Changing a minibinder against a cytochrome c family protein

The target is a cytochrome c family protein from an Alphaproteobacteria bacterium.

Target sequence: MVKLGENRYQDHCAGCHGWNLEGQVNWHKRDQDGYLPAPPHDETGHTWHHPDKLLFEMTKYGIQVLAGGDYKTRMPAYEGTLSDDDIVAVLSYIKSQWPDKVIQIHNEQINQ

Starting binder sequence: SRMERIKREMIEILREILRMLDEGASNMKLIDKVDEMQYVFNPSLDDEGPSPAAIRLKSKVSQAIWYRSSKEKIKKLVNELIKELQ

Structure prediction before any mutation:
């Protein structure tokens, strides 16, 4: 799972979210067109704030399907590009890179 | 104390969310606002912070906003979190 996820992350995610999950510079500020740069997927970003189900749905169906059509995003929906197993593998890889304390909080408080 | 500052700053953000809901703010603005709470407290760096219940409630507030729940449901969760932080 994690090895497959690392491969899929490198192929589909790392160009925007960083090879070390670090995101882009100024990721917390919307640009002049109203879009956020790609955020980190490590403990400094928002990814670990969300339960696995929400992360899966954001990745598969796209952010606008969930947040609404007024939400500005450059992140594509991956339905048709990544299988469900690929998406789970990517998210498993991302989570495997978090500090143990963050993994524990995610398991115990967030995925409830 | 640092704990009191963290609680106060989280409550300020939560009260702004309540005001934004009453004013009809876009869901994008609501999502951006709830994400600001990350900068008040990062549990990977701090030994002390909001209770486990507060962490769980913050996640539920975020989920309710992301799934575009009713204003009433979001307000209920926000008020529960404020009470937990006080």
């Amino acid at each position: 799972m994690v090895k497959l996820g690392e491969n899929r992350y490198q192929d589909h995610c790392a160009g925007c979210h960083g090879w070390n999950l670090e995101g882009q510079v100024n990721w917390h500020k919307r640009d002049q067109d109203g879009y956020l740069p790609a955020p980190p997927h490590d403990e400094t970003g928002h990814t670990w704030h969300h339960p696995d189900k929400l992360l899966f749905e954001m990745t598969k169906y796209g952010i606008q399907v969930l947040a609404g059509g007024d939400y500005k995003t450059r992140m594509p929906a991956y339905e048709g590009t990544l299988s469900d197993d690929d998406i789970v593998a990517v998210l498993s890889y991302i989570k495997s890179q978090w500090p143990d304390k963050v993994i524990q909080i995610h398991n115990e408080q967030i995925n409830q | 104390s640092r704990m009191e500052r963290i609680k106060r700053e989280m409550i300020e953000i939560l009260r702004e969310i309540l005001r934004m809901l009453d004013e009809g703010a876009s869901n994008m603005k609501l999502i951006d606002k709830v994400d600001e709470m990350q900068y008040v407290f990062n549990p990977s760096l701090d030994d002390e912070g909001p209770s486990p219940a507060a962490i769980r409630l913050k996640s539920k507030v975020s989920q309710a906003i992301w799934y575009r729940s009713s204003k009433e449901k979001i307000k209920k969760l926000v008020n529960e979190l404020i009470k937990e932080l006080q």

All structures and binding effects here are model predictions, so experiments might show something different.

Step 1. What does I31W/Q38M/Y67W do to the starting binder, the first parent?

Prediction: It is predicted to be harmful, so the parent stays. In binder helix 2, Trp31 leaves target Ala67 and Tyr71 for the patch around Met58, and Met38 lacks glutamine's hydrogen bonds to the target backbone. In helix 3, Trp67 still bonds to target Glu57. Binder Asn27 and Met28 lose some original contacts, suggesting that bulky Trp31 displaces its neighbours.

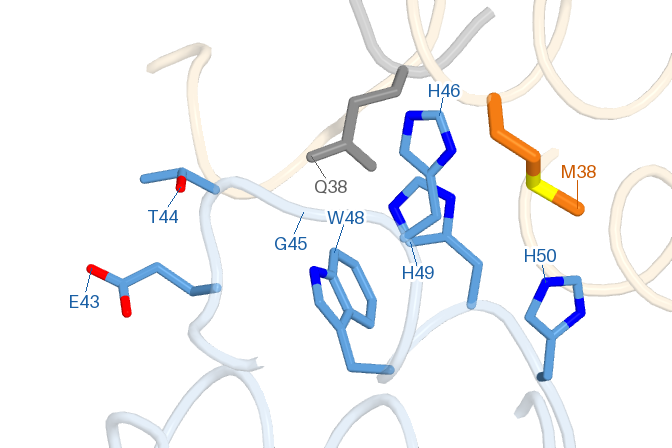
Q38M near target Thr44, Gly45, His46, His49 and His50, with the old side chain gray, the new one orange and target residues blue. Only one of the repeated predictions is pictured each time, with dashes for its possible hydrogen bonds; the text counts only contacts that most of the models share.

Step 2. How does D35T/P52I/I55L fare?

Prediction: This set is predicted to be very harmful and is dropped. Thr35 in binder helix 2 loses aspartate's contact with target His46. In helix 3, Ile52 meets target Gln109 as proline does, but Leu55 no longer reaches it. Either loss could contribute, since nothing new compensates.

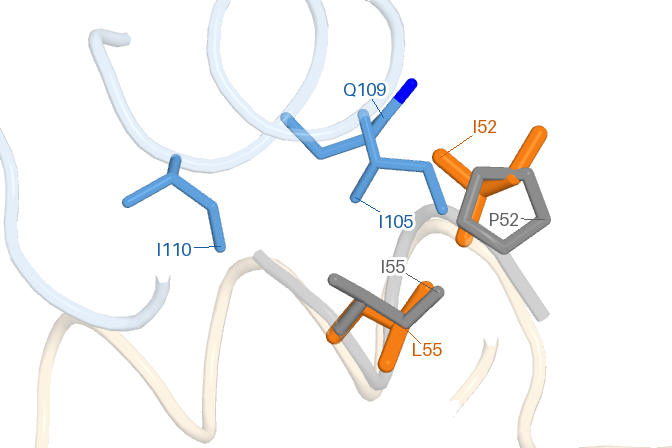
I55L and P52I beside target Ile105, Gln109 and Ile110.

Step 3. What follows from N27Q/S59E?

Prediction: The parent stays, as the pair is predicted to be strongly harmful. In binder helix 2, Gln27 gives up asparagine's hydrogen bond to the target Ala67 backbone, while its own backbone bonds to target Asp70. In helix 3, Glu59 lies against target Pro51 as well as Ile110, a nonpolar setting that may suit a charge poorly.

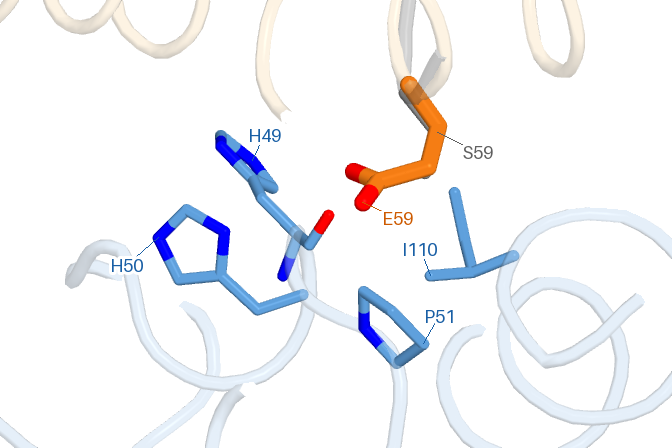
S59E with target His49, His50, Pro51 and Ile110.

Step 4. What is the effect of D47Q/R56Y/R68K?

Prediction: It is predicted to be harmful and is set aside. Arg68, in a binder loop, hydrogen-bonds to the backbone of target Val65 and Leu66, whereas lysine only grazes that stretch, perhaps because it lacks arginine's broad array of donors. Tyr56 in helix 3 loses the hydrogen bond to target Gln109. Binder loop position 47 stays at the fringe of target Lys101.

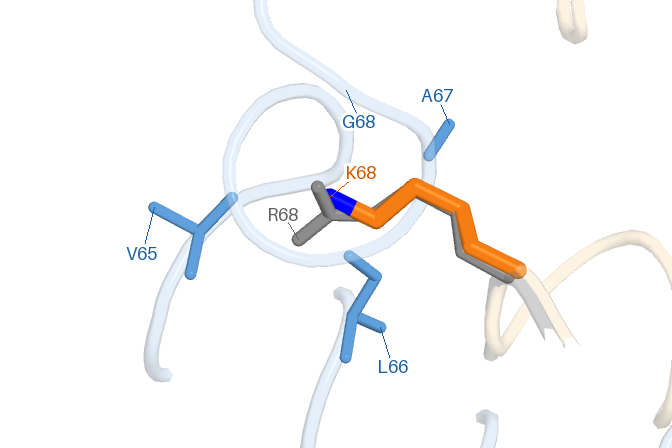
R68K alongside target Val65, Leu66, Ala67 and Gly68.

Step 5. What happens with R56E/Y67A?

Prediction: These helix 3 replacements are predicted to be very harmful, and neither is kept. Binder Tyr67 rests on target Leu54 and Leu66 and hydrogen-bonds to Glu57, and alanine is too short to do either. Binder Glu56 stays against target Gln109 and Gln112 without arginine's hydrogen bond. The missing ring is a plausible cause, though the effects are not separated.

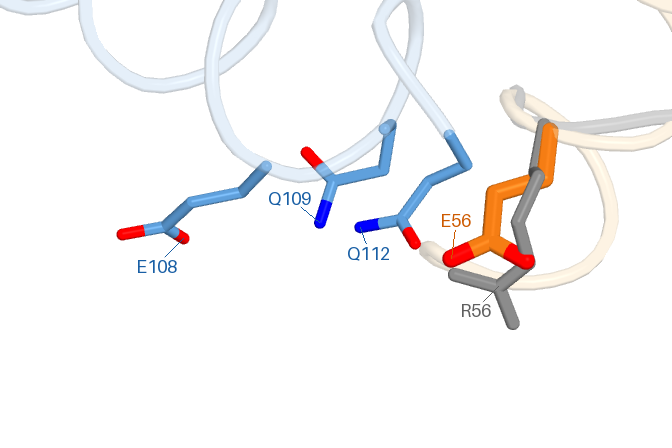
R56E near target Glu108, Gln109 and Gln112.

Step 6. How does Y67F/R68Y compare with the parent?

Prediction: It is predicted to be strongly harmful and is discarded. Binder Phe67 still covers the target leucines but has no hydroxyl to offer Glu57. Binder Tyr68 bonds to the target backbone at Ala67 and Gly68 instead of Val65 and Leu66. Helix 2 also loses contacts, hinting at a wider shift in fit.

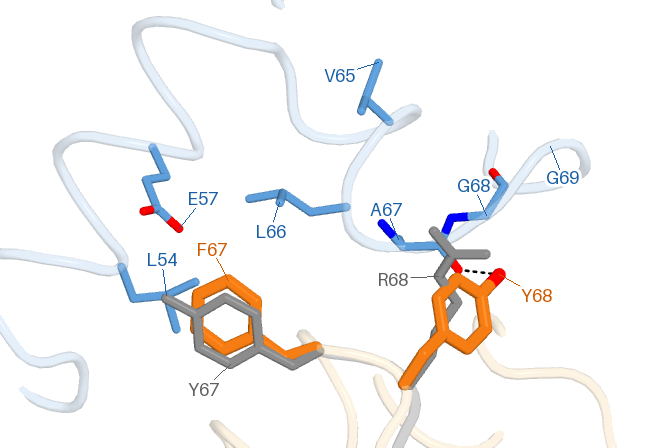
R68Y and Y67F with target Leu54, Glu57 and Val65 through Gly69.

Step 7. What does S26N/Y39A do?

Prediction: The pair is predicted to be harmless, but brings no gain, so the parent stays. In a binder loop, Asn26 loses only a faint contact with target Asp70. In helix 2, Ala39 gives up tyrosine's contacts with target Trp27 and His28, which suggests that this ring contributes little overall.

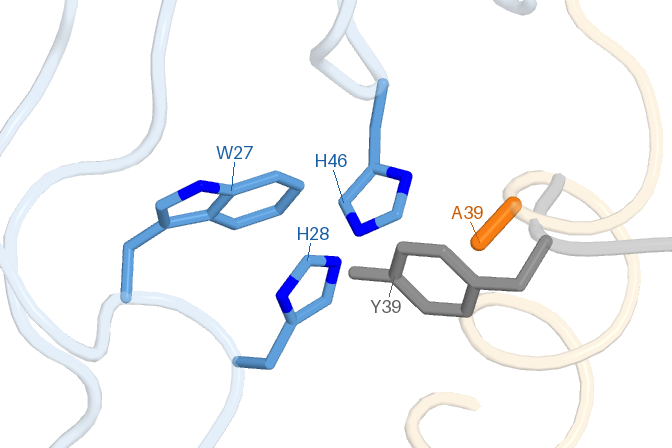
Y39A beside target Trp27, His28 and His46.

Step 8. What comes of S26A/M28D/R68L?

Prediction: This combination is predicted to be very harmful and is not kept. Binder Leu68 touches target Ala67, but its side chain cannot make arginine's hydrogen bonds. In helix 2, the shorter Asp28 keeps target Tyr71 but loses Arg30 and Lys72. Both changes probably matter more than binder Ala26 losing a glancing contact with target Asp70.

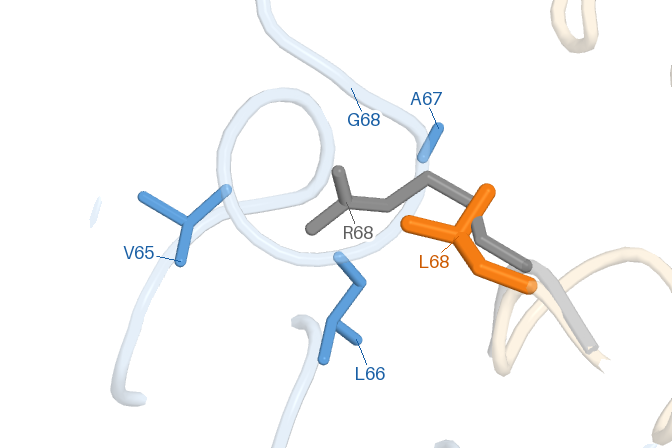
R68L near target Val65, Leu66, Ala67 and Gly68.

Step 9. How does the binder respond to E4D/Y39D/N42D?

Prediction: The set is predicted to be helpful and gives the new parent. Where binder Tyr39 leans on target Trp27 and His28, Asp39 hydrogen-bonds to His28 and His46. A carboxylate is a good acceptor for histidine, which may explain the gain despite some contacts lost elsewhere. Binder Asp4 in helix 1 and Asp42 in a loop make no lasting target contact, though they could contribute indirectly.

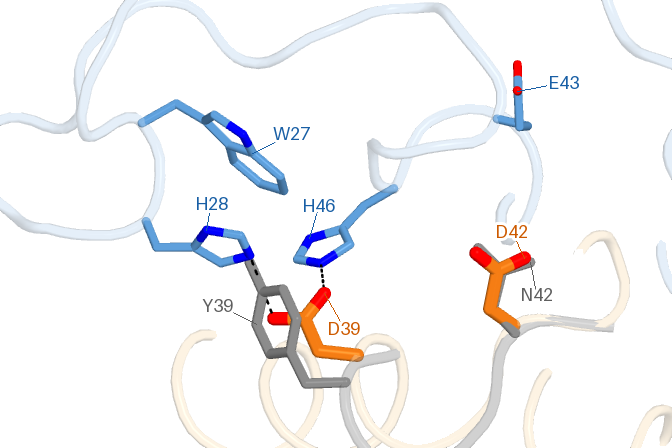
Y39D and N42D with target Trp27, His28, Glu43 and His46.

Step 10. What does I31V/Y67F do to this parent?

Prediction: It is predicted to be very harmful and is dropped. The smaller binder Val31 loses target Ala67 and only brushes Tyr71, while binder Phe67 again lacks the hydrogen bond to target Glu57. Looser nonpolar packing and the missing hydroxyl may both count.

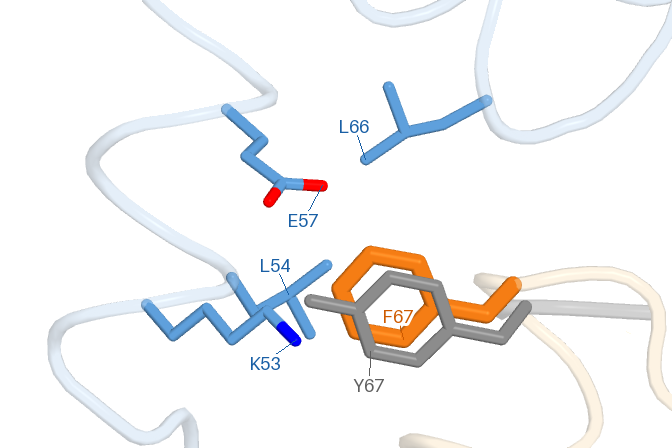
Y67F among target Lys53, Leu54, Glu57 and Leu66.

Step 11. What about D39E/K60L/Y67F?

Prediction: Together these are predicted to be harmful, leaving the parent in place. Binder Glu39 preserves the bonds to target His28 and His46, and position 60 in helix 3 still only skims target Gln112. Binder Phe67 keeps target Leu54 but loses Glu57 and Leu66, making it the likeliest cause.

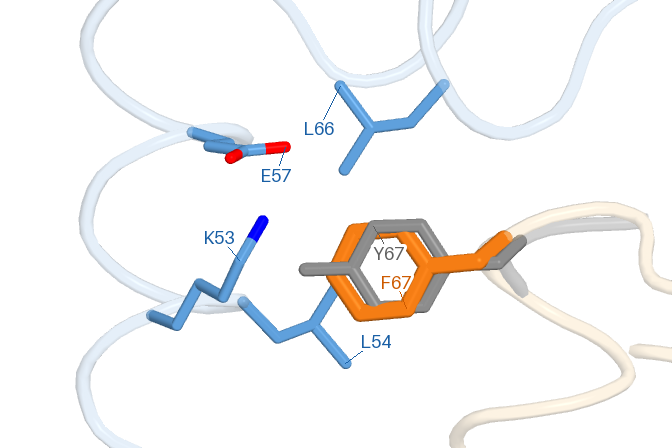
Y67F beside target Lys53, Leu54, Glu57 and Leu66.

Step 12. How does Q38M/K60A/R68E turn out?

Prediction: It is predicted to be harmful and goes no further. Binder Glu68 makes only faint contact, probably because a carboxylate cannot donate hydrogen bonds to backbone carbonyls as arginine can. Binder Met38 stays against target His46 and His49 but lacks the bond that Gln38 makes to His49 in this parent. Binder Ala60 loses a marginal contact with target Gln112.

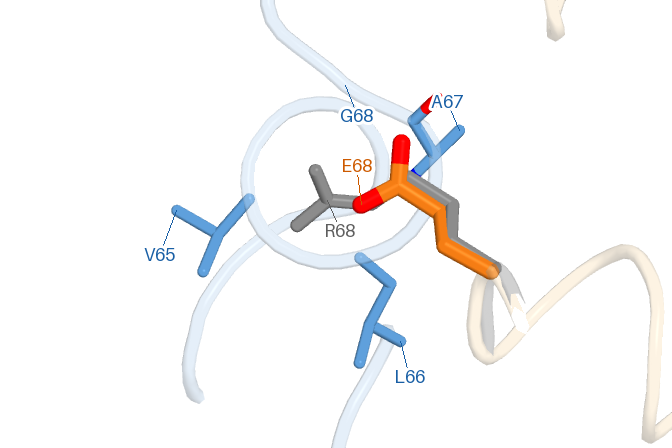
R68E with target Val65, Leu66, Ala67 and Gly68.

Step 13. What is the result of Q38F/I55T?

Prediction: The pair is predicted to be helpful, and both replacements enter the parent. Binder Phe38 gives up the hydrogen bond to target His49 but lies against His46, His49 and now His50, whose rings may suit an aromatic partner. Thr55 in helix 3 adds a hydrogen bond to target Gln109 as binder Arg56 loses its own. Nearby, binder Phe41 gains contact with target Trp48. Neither replacement can be credited alone.

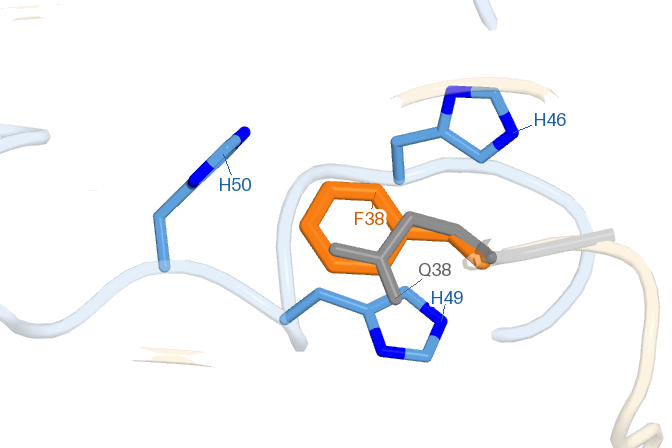
Q38F near target His46, His49 and His50.

Step 14. What changes with E48G/K83E?

Prediction: These are predicted to be harmless but no improvement, and the parent is retained. In a binder loop, Gly48 comes just within reach of target Trp48 and Ile105, where glutamate has no stable contact. Position 83 in helix 4 has no lasting target partner either way. Such peripheral sites would be expected to matter little.

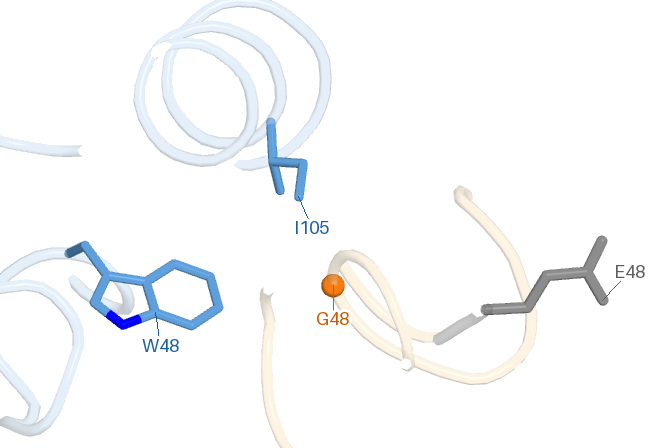
E48G near target Trp48 and Ile105, with the old binder laid onto the new pose.

Step 15. Where does D39T/Y67I lead?

Prediction: It is predicted to be strongly harmful, so the parent stays. Binder Thr39 loses the bonds to target His28 and His46. Binder Ile67 loses target Glu57 and scarcely reaches Leu54 and Leu66. Since alanine at 39 is tolerated in an earlier parent, losing Tyr67 may be the larger cost, although any benefit of Asp39 goes too.

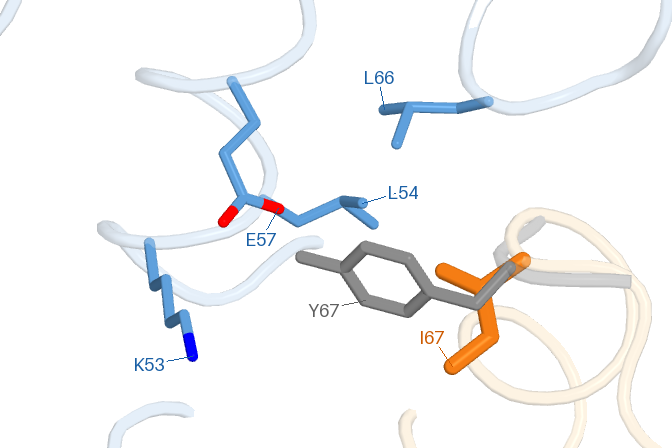
Y67I with target Lys53, Leu54, Glu57 and Leu66.

Step 16. How does F38Q/D47Q/W66M affect the design?

Prediction: The set is predicted to be harmful and is left behind. In helix 3, Met66 keeps target Leu54 and Ile63 and adds Leu66, but loses tryptophan's contacts with His50, Met58 and Ala67. Binder Gln38 also loses target His50, and binder Gln47 no longer bonds through its backbone to target Lys101. Reduced aromatic coverage may explain part of the decline.

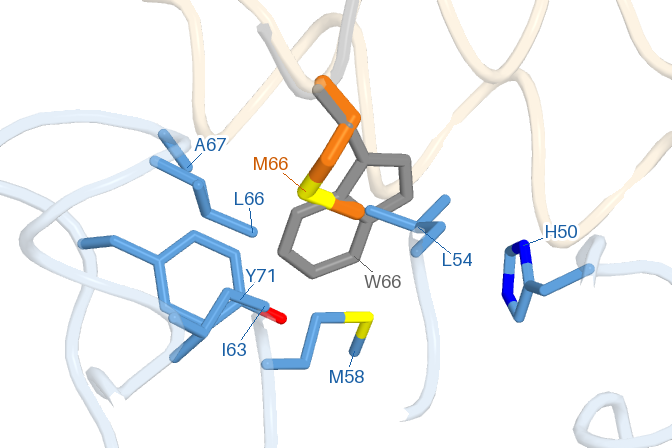
W66M among target His50, Leu54, Met58, Ile63, Leu66 and Ala67.

Step 17. What does M28Q/K73E do?

Prediction: It is predicted to be harmless, roughly matching the parent, which stays. Binder Gln28 keeps methionine's contacts with target Arg30 and Tyr71 and hydrogen-bonds to the Lys72 backbone, so similar length may be enough here. Position 73 in binder helix 4 has no consistent target contact before or after.

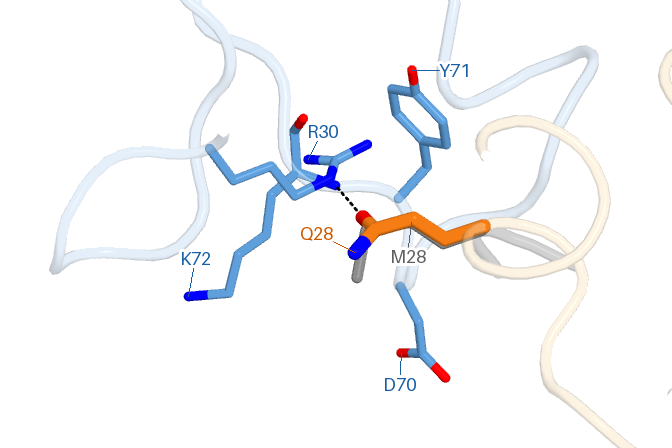
M28Q beside target Arg30, Asp70, Tyr71 and Lys72.

Which design is best overall?

The parent formed in step 13 is best. It carries E4D/Q38F/Y39D/N42D/I55T and is predicted to improve on the start, with a confidently modelled interface.

Final binder sequence: SRMDRIKREMIEILREILRMLDEGASNMKLIDKVDEMFDVFDPSLDDEGPSPAATRLKSKVSQAIWYRSSKEKIKKLVNELIKELQ

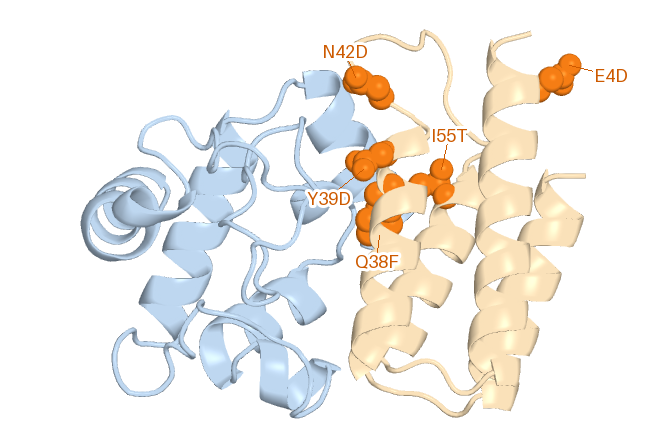
The whole final complex, with the target pale blue, the binder pale orange and side chains that differ from the start as orange spheres.

What does this target want from a binder?

Because replacements always come in groups, preferences at single positions are inferences. The predictions favor binder Trp66 spread over the nonpolar patch of target Leu54, Met58 and Ile63, binder Tyr67 with its ring on the target leucines and its hydroxyl at Glu57, and binder Arg68 donating hydrogen bonds to the backbone of target Val65 and Leu66. Every step that replaces Tyr67 or Arg68 is predicted to be harmful, even with close relatives such as phenylalanine or lysine.

Facing the target's histidines, the predictions favor an aromatic ring at binder position 38 and a carboxylate at 39. They also favor binder Thr55 bonding to target Gln109, binder Ile31 fitting against target Ala67 and Tyr71, and a long, uncharged side chain at binder position 28. They point away from enlarging or shrinking binder Ile31, trimming Trp66, or placing an acid at 59 against nonpolar target residues, while binder positions 48, 73 and 83 appear to tolerate change.